# Mutating a nanobody against dihydrofolate reductase

The target was bacterial dihydrofolate reductase: MVSIIVAVAENGVIGDKNTLLWHISEDLKHFKAVTTGHPVIMGRKTYESLGRPLPNRTNVVITRQQAEIAGCTVAHSLGEALALFPGDDEVFVIGGAQIYAQALPLADRFYLTRVFRAYEGDTHFPEWDEAQWRLLSSESFASGANYPYPFAFETYERRRN

The starting nanobody, numbered sequentially, was: EVQLVESGGGVVQPGGSLRLSCAASGFTISDYFMAWYRQAAGIERELIASINARGTTEYVDSVKGRFTISRDNSENTMYLQMNSLRAEDTGLYYCARPLGYYSEGEYWGQGTLVTVSS

Folding the sequences together gives this model.
């Protein structure tokens, strides 16, 4: 099972110059709870922004380079990365934009954190066809003492006929 | 080695002002998202102010209009100007550089104590 997990600003932005645009501690806990114990697949730029492998998960980095990355498995395409794991395992694609665009046609689930603020940034989440997806759950958070702006966790599954 | 060192805490009367400093080493502060957190006794740390690499600032409602986050890139230092201080602003103040997108862990300073009392 191929899953996408992403946080997206109101204007579609997901990143800027490999650095954080926002920090929502509840989203980080949500990401950890959803992905821990599962493989995570990312592009090289996303790995560089992490700075180190995510603990308690198999980290797969997609790169054209032949270099090894300590604590990670290197693959040279999304297809190669996915072939490393049995079809019953849930595998998470965690970015960046080019890898999300390749994964969207293949993904079975979509974990979307909506950030209800627009940000300037150089990287956007690819357009996706909402008609292909069914909303399974939504949990909303208002801004307040612990959160400077509203956000929501949404989970989608691909529609099957 | 990444290090963050806070300073500027102290005892102040209600309505007073303090300026906190966060000196960074091992990285260029203006390339990163940086934040101030506050911890009152018996409560978890809460994010109160942030500045991203583009210079966009955000504040929680309890400090908005009273606190100003800024940075001085020539000194590699982040600041929190705190005005119109209230008793409920008492606590430990930490600067942080959260690790990258969905990273577990953050770089923290040791904290600086602010006490607002009459």
């Amino acid at each position: 099972m191929v899953s996408i997990i992403v946080a997206v600003a109101e204007n579609g932005v997901i990143g800027d110059k490999n650095t954080l645009l926002w920090h929502i501690s509840e989203d980080l806990k949500h990401f950890k709870a959803v992905t821990t114990g599962h493989p995570v697949i990312m592009g090289r730029k996303t790995y560089e922004s992490l700075g180190r492998p995510l603990p308690n998960r198999t980290n797969v980095v997609i790169t054209r380079q032949q270099a090894e990355i300590a604590g990670c498995t290197v693959a040279h395409s999304l297809g190669e990365a996915l072939a490393l794991f049995p079809g019953d395992d849930e595998v998470f694609v965690i970015g960046g934009a080019q890898i999300y665009a390749q994964a969207l046609p293949l993904a079975d689930r979509f974990y979307l954190t909506r950030v209800f603020r627009a940000y300037e940034g150089d990287t956007h989440f690819p357009e996706w066809d909402e008609a292909q997806w069914r909303l399974l759950s939504s949990e909303s958070f208002a801004s307040g003492a612990n959160y400077p702006y509203p956000f929501a966790f949404e989970t989608y599954e691909r529609r099957r006929n | 080695e990444v290090q963050l060192v806070e300073s500027g805490g102290g005892v102040v009367q209600p309505g007073g002002s303090l300026r906190l400093s966060c000196a960074a080493s091992g990285f260029t502060i203006s390339d990163y998202f940086m934040a101030w957190y506050r911890q009152a006794a018996g409560i978890e740390r809460e994010l109160i102010a942030s500045i991203n690499a583009r210079g966009t600032t955000e504040y929680v409602d309890s400090v908005k209009g009273r606190f100003t986050i800024s940075r001085d890139n020539s000194e590699n230092t982040m600041y929190l100007q705190m005005n119109s201080l209230r008793a409920e602003d008492t606590g430990l103040y930490y600067c942080a550089r959260p690790l990258g997108y969905y990273s577990e862990g953050e770089y923290w300073g040791q904290g600086t104590l602010v006490t607002v009392s009459s």

All structures and binding effects here were computed, and would need experiments to confirm them.

## The CDR3 loop and the CDR2 flank

In step 1, Tyr101→Thr in CDR3 was predicted to impair binding. The tyrosine had packed against target Leu20 and hydrogen-bonded to the backbone of target Ala7, whereas threonine only grazed target Leu20 and Leu28. It was probably too short to fill the site, and the starting design remained the incumbent, the best design so far.

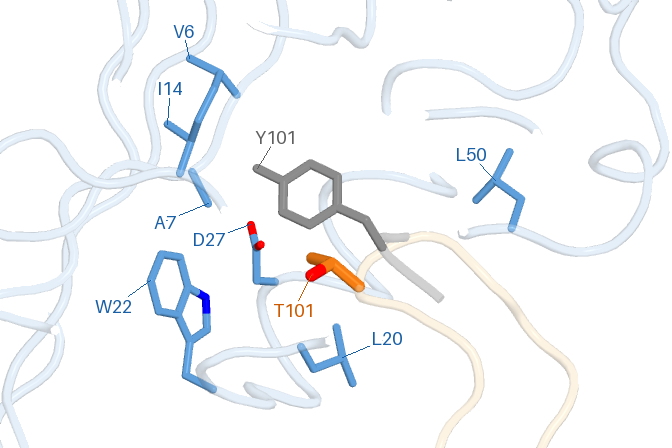
Tyr101→Thr, with the old side chain gray, the new one orange, and target residues including Ala7, Leu20 and Asp27 blue. Dashes in these pictures mark polar contacts in a single prediction; only those that persist from model to model count as bonds in the text.

Under Glu58→Asp in CDR2, step 2, the modelled interface became stronger. Aspartate kept the salt bridge to target Arg117 and the hydrogen bond to target Tyr119, while its packing shifted from the target's Tyr119 and Tyr149 to Pro148 and Tyr149. The shorter side chain may have let this flank settle closer, since binder Thr56, Thr57 and Val60 all gained contacts, although binder Gly100 lost a backbone hydrogen bond. This design became the incumbent.

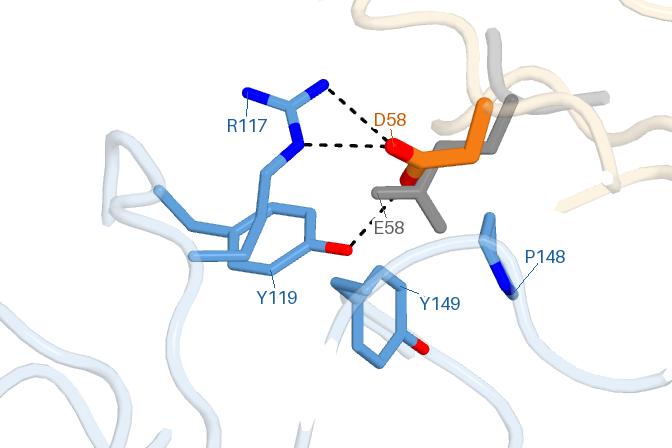
Glu58→Asp beside target Arg117, Tyr119, Pro148 and Tyr149.

When Thr56→Val was applied to CDR2 in step 3, predicted binding weakened. Both side chains rested against target Tyr119, but binder Asn52 lost its hydrogen bond to the backbone of target Leu21. Valine replaces threonine's hydroxyl with a methyl group, so the hydroxyl may have helped position the loop. Threonine was retained.

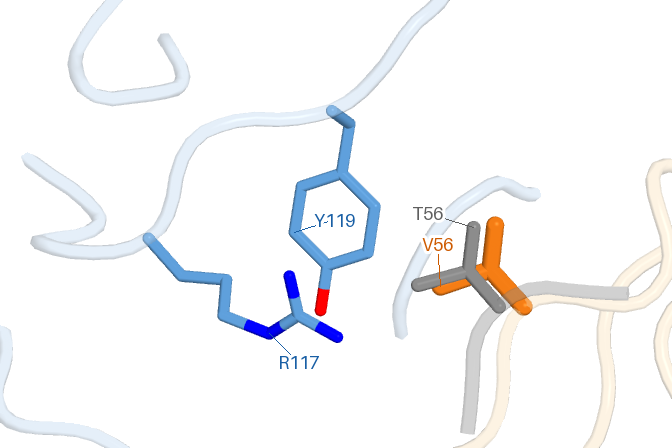
Thr56→Val beside target Arg117 and Tyr119.

Carrying Tyr101→Gln/Glu106→Ser in CDR3, the modelled complex of step 4 appeared more stable than the incumbent and replaced it. Glutamine, longer than the threonine tried earlier, preserved the packing against target Leu20. Binder Glu106 had only brushed target His23, and serine made no lasting contact. Binder Arg54 and Pro98 each lost some packing, so the contacts did not explain the gain, and neither mutation could be credited alone.

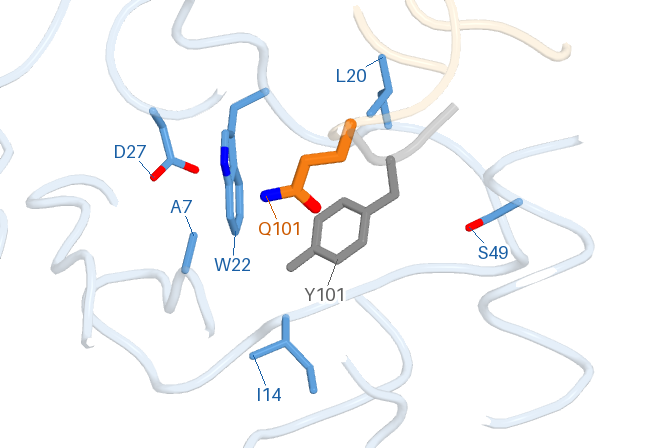
Tyr101→Gln among target residues including Ala7, Leu20, Trp22 and Asp27.

In step 5, with Arg54→Trp/Thr56→Val in CDR2, predicted binding suffered. Tryptophan replaced arginine's salt bridges to target Asp16 and Glu120 with hydrogen bonds and packing, while valine scarcely reached target Arg117 and Tyr119. Binder Thr57 and Asp58 lost hydrogen bonds, though new contacts formed elsewhere. Removing a positive charge beside two acids may have hurt, but the valine had already been unfavorable alone. Neither mutation was kept.

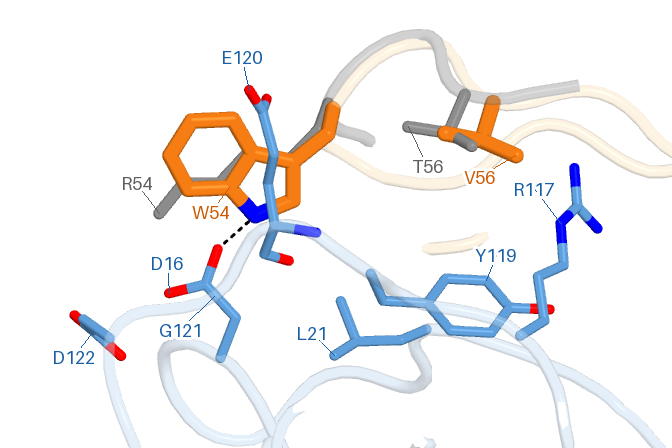
Arg54→Trp/Thr56→Val near target Asp16, Arg117, Tyr119 and Glu120.

## The CDR3 backbone near target Ser49

Under Gly100→Ser, step 6, the computed interface was about as strong as before. Glycine had lightly touched target Leu20 and Ser49, and serine added only faint contacts with target His23 and Leu50. Binder Tyr102 gained packing against target Leu50, perhaps offsetting contacts lost by binder Ser103 and Glu104. The incumbent stood.

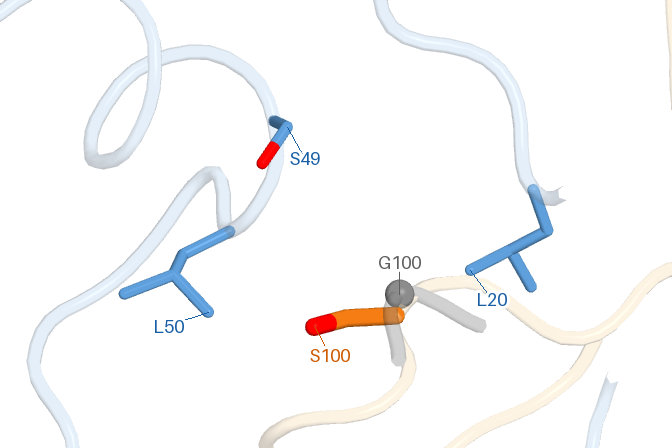
Gly100→Ser beside target Leu20, Ser49 and Leu50.

When Gly100→Pro was applied in step 7, predicted binding persisted essentially unchanged. Proline lay against target Ser49, but binder Gln101 lost its packing with target Leu20. Tolerance of so rigid a residue suggested that glycine's flexibility was not essential, although glycine stayed in the incumbent.

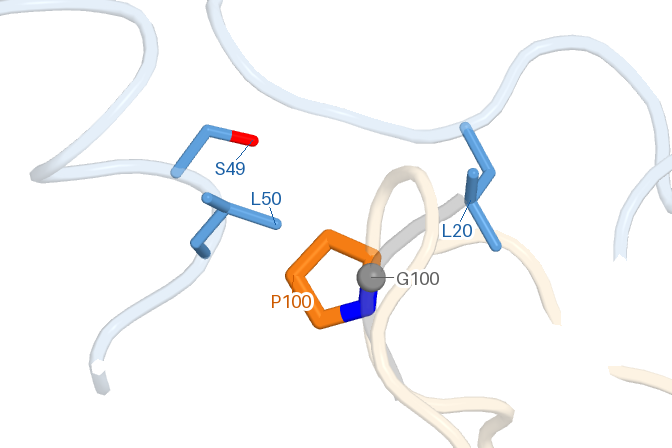
Gly100→Pro beside target Leu20, Ser49 and Leu50.

## CDR1 and CDR2 against the target's loops

Carrying Asp31→His in CDR1, the modelled complex of step 8 appeared about as stable as the incumbent, which was retained. Both residues merely skimmed target Thr19, so the negative charge had probably contributed little.

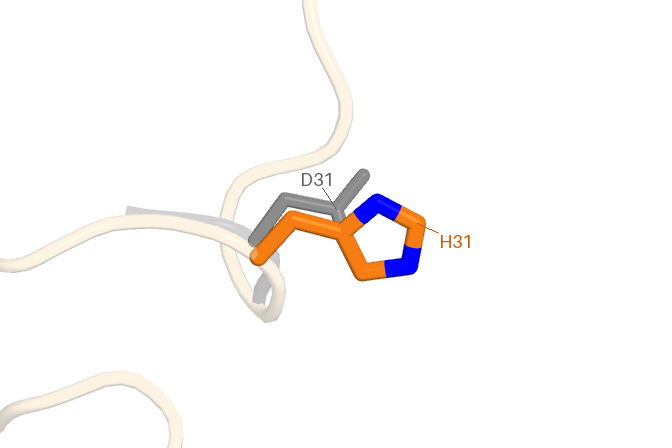
Asp31→His, with no target residue near enough to be drawn.

In step 9, Asp58→Leu in CDR2 left predicted binding largely unaffected. Leucine gave up the salt bridge to target Arg117 and the hydrogen bond to target Tyr119, but nestled against target Tyr147, Pro148 and Tyr149. This nonpolar packing, with new backbone hydrogen bonds from CDR1 to target Thr19, may have compensated. Aspartate was kept.

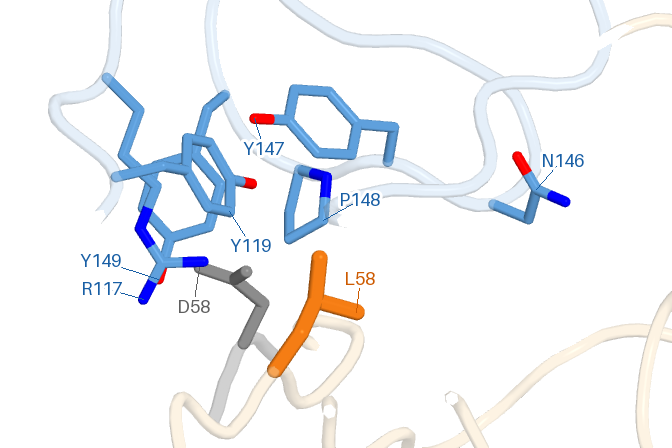
Asp58→Leu near target Arg117, Tyr119, Tyr147, Pro148 and Tyr149.

Under Phe33→Met in CDR1, step 10, the modelled interface became weaker. Phenylalanine had spanned target Leu20, Leu21, Trp22 and His23, and methionine missed Leu21. A broad, rigid ring probably covered this loop better than a flexible chain could, and the mutation was discarded.

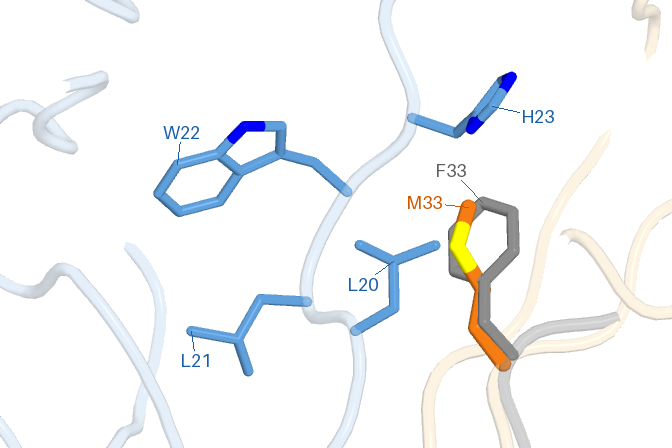
Phe33→Met against target Leu20, Leu21, Trp22 and His23.

When Asp31→Tyr was applied in step 11, computed binding stayed about the same. Even this large ring made only glancing contact with target Thr19, as aspartate had, consistent with a position at the rim of the interface. The incumbent was unchanged.

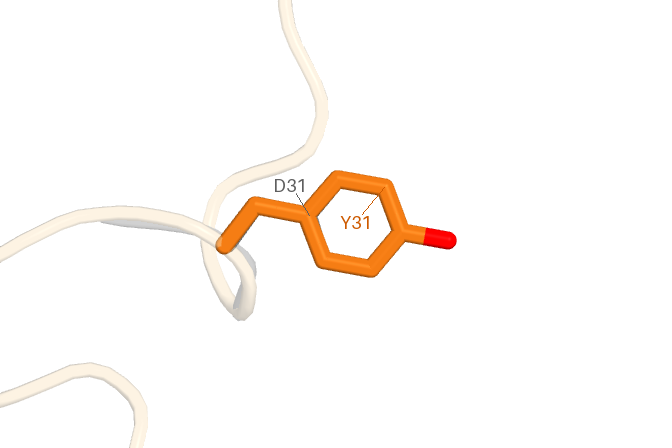
Asp31→Tyr, with no target residue close enough to appear.

Carrying Asn52→Trp in CDR2, the complex of step 12 was predicted to be far less stable than the incumbent. Asparagine had packed against target Leu21 and hydrogen-bonded to its backbone. The mutant could not be placed reliably on the target, so its contacts were unknown, though the bulky indole may simply not have fitted. Asparagine remained.

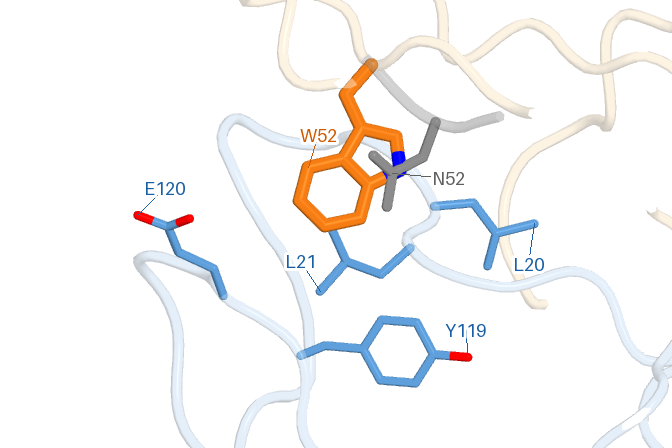
Asn52→Trp with target Leu20, Leu21, Tyr119 and Glu120.

In step 13, Ala53→Ser in CDR2 had little effect on predicted binding. Serine kept alanine's packing against target Thr19 and added a hydrogen bond to it. Such a bond may only repay the cost of taking the hydroxyl out of water. The incumbent kept alanine.

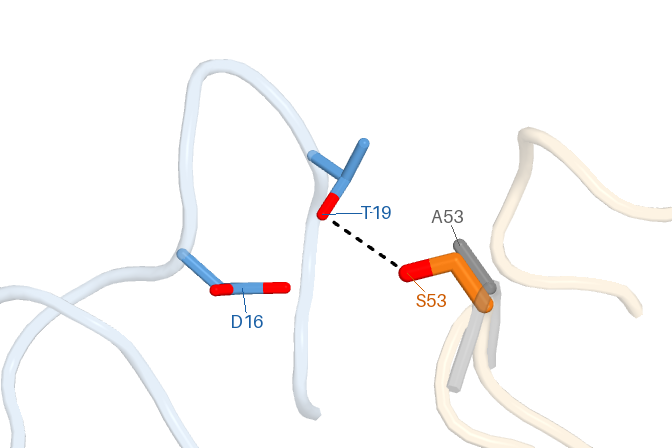
Ala53→Ser beside target Asp16 and Thr19.

## CDR3 near target Leu50

Under Ser103→Val, step 14, the computed interface became stronger. Serine's hydrogen bond to the backbone of target Leu50 gave way to packing against target Leu50 and Arg52, and binder Glu104 gained contact with target Leu28. Valine's methyl groups probably suited the leucine and the aliphatic stem of the arginine better than a hydroxyl did. This design became the incumbent.

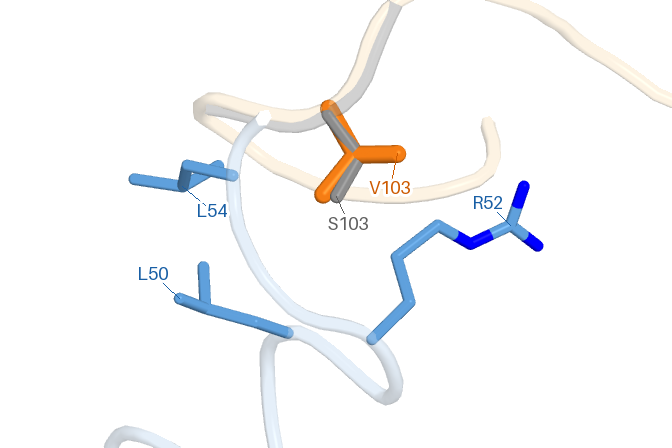
Ser103→Val beside target Leu50, Arg52 and Leu54.

## The CDR1 and CDR2 face

When Phe33→Pro/Arg54→Gly was applied in step 15, predicted binding weakened greatly. Proline reached only target Leu20, abandoning target Leu21, Trp22 and His23, and glycine lost the salt bridge to target Asp16. Both mutations removed contacts and could have altered loop shape, so their effects could not be separated. The pair was rejected.

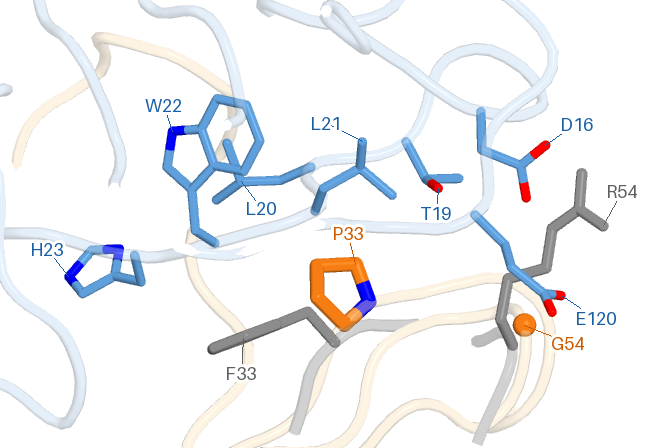
Phe33→Pro/Arg54→Gly near target Asp16, Leu20, Leu21, Trp22 and His23.

Carrying Asp58→Met, the modelled complex of step 16 appeared about as stable as the incumbent. Methionine retained only the packing against target Pro148, and binder Ala53 and Val60 also lost contacts, while the backbone of binder Phe33 gained a hydrogen bond to target Thr19. The contacts did not fully explain the tie, but, as with leucine, the salt bridge seemed dispensable. Aspartate stayed.

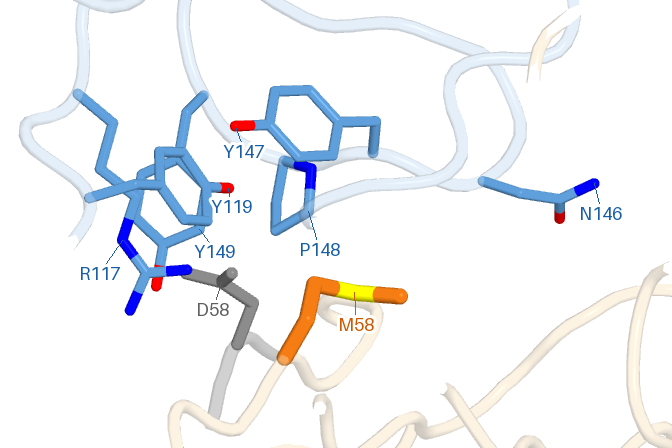
Asp58→Met near target Arg117, Tyr119, Pro148 and Tyr149.

## The whole interface

The best design carried Glu58→Asp/Tyr101→Gln/Ser103→Val/Glu106→Ser. It was predicted to bind far better than the starting nanobody, and its interface was modelled with confidence.

Its sequence was: EVQLVESGGGVVQPGGSLRLSCAASGFTISDYFMAWYRQAAGIERELIASINARGTTDYVDSVKGRFTISRDNSENTMYLQMNSLRAEDTGLYYCARPLGQYVEGSYWGQGTLVTVSS

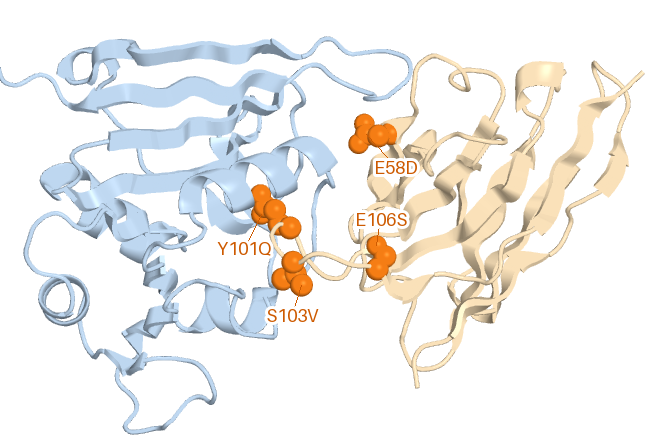
The final complex, with the target pale blue, the binder pale orange, and side chains that differ from the start as orange spheres.

The predictions favored a binder with an aromatic ring at position 33, covering target Leu20 through His23, and a compact polar residue at 52, bonding to the backbone of target Leu21. Along CDR2 they preferred threonine to valine at 56 and aspartate to glutamate at 58, where leucine and methionine served about as well as aspartate. Binder Arg54 paired with target Asp16, although its value was never tested alone.

In CDR3, they favored a side chain at 101 long enough to pack against target Leu20, and a small hydrophobic one at 103. Binder Tyr102 and Glu104, never mutated, met target Phe31 and Lys32 respectively. Binder positions 31, 53 and 100 tolerated the substitutions tried without benefit. The changes to avoid, by these predictions, were bulk at 52, loss of the ring at 33, loss of the hydroxyl at 56, and a short side chain at 101.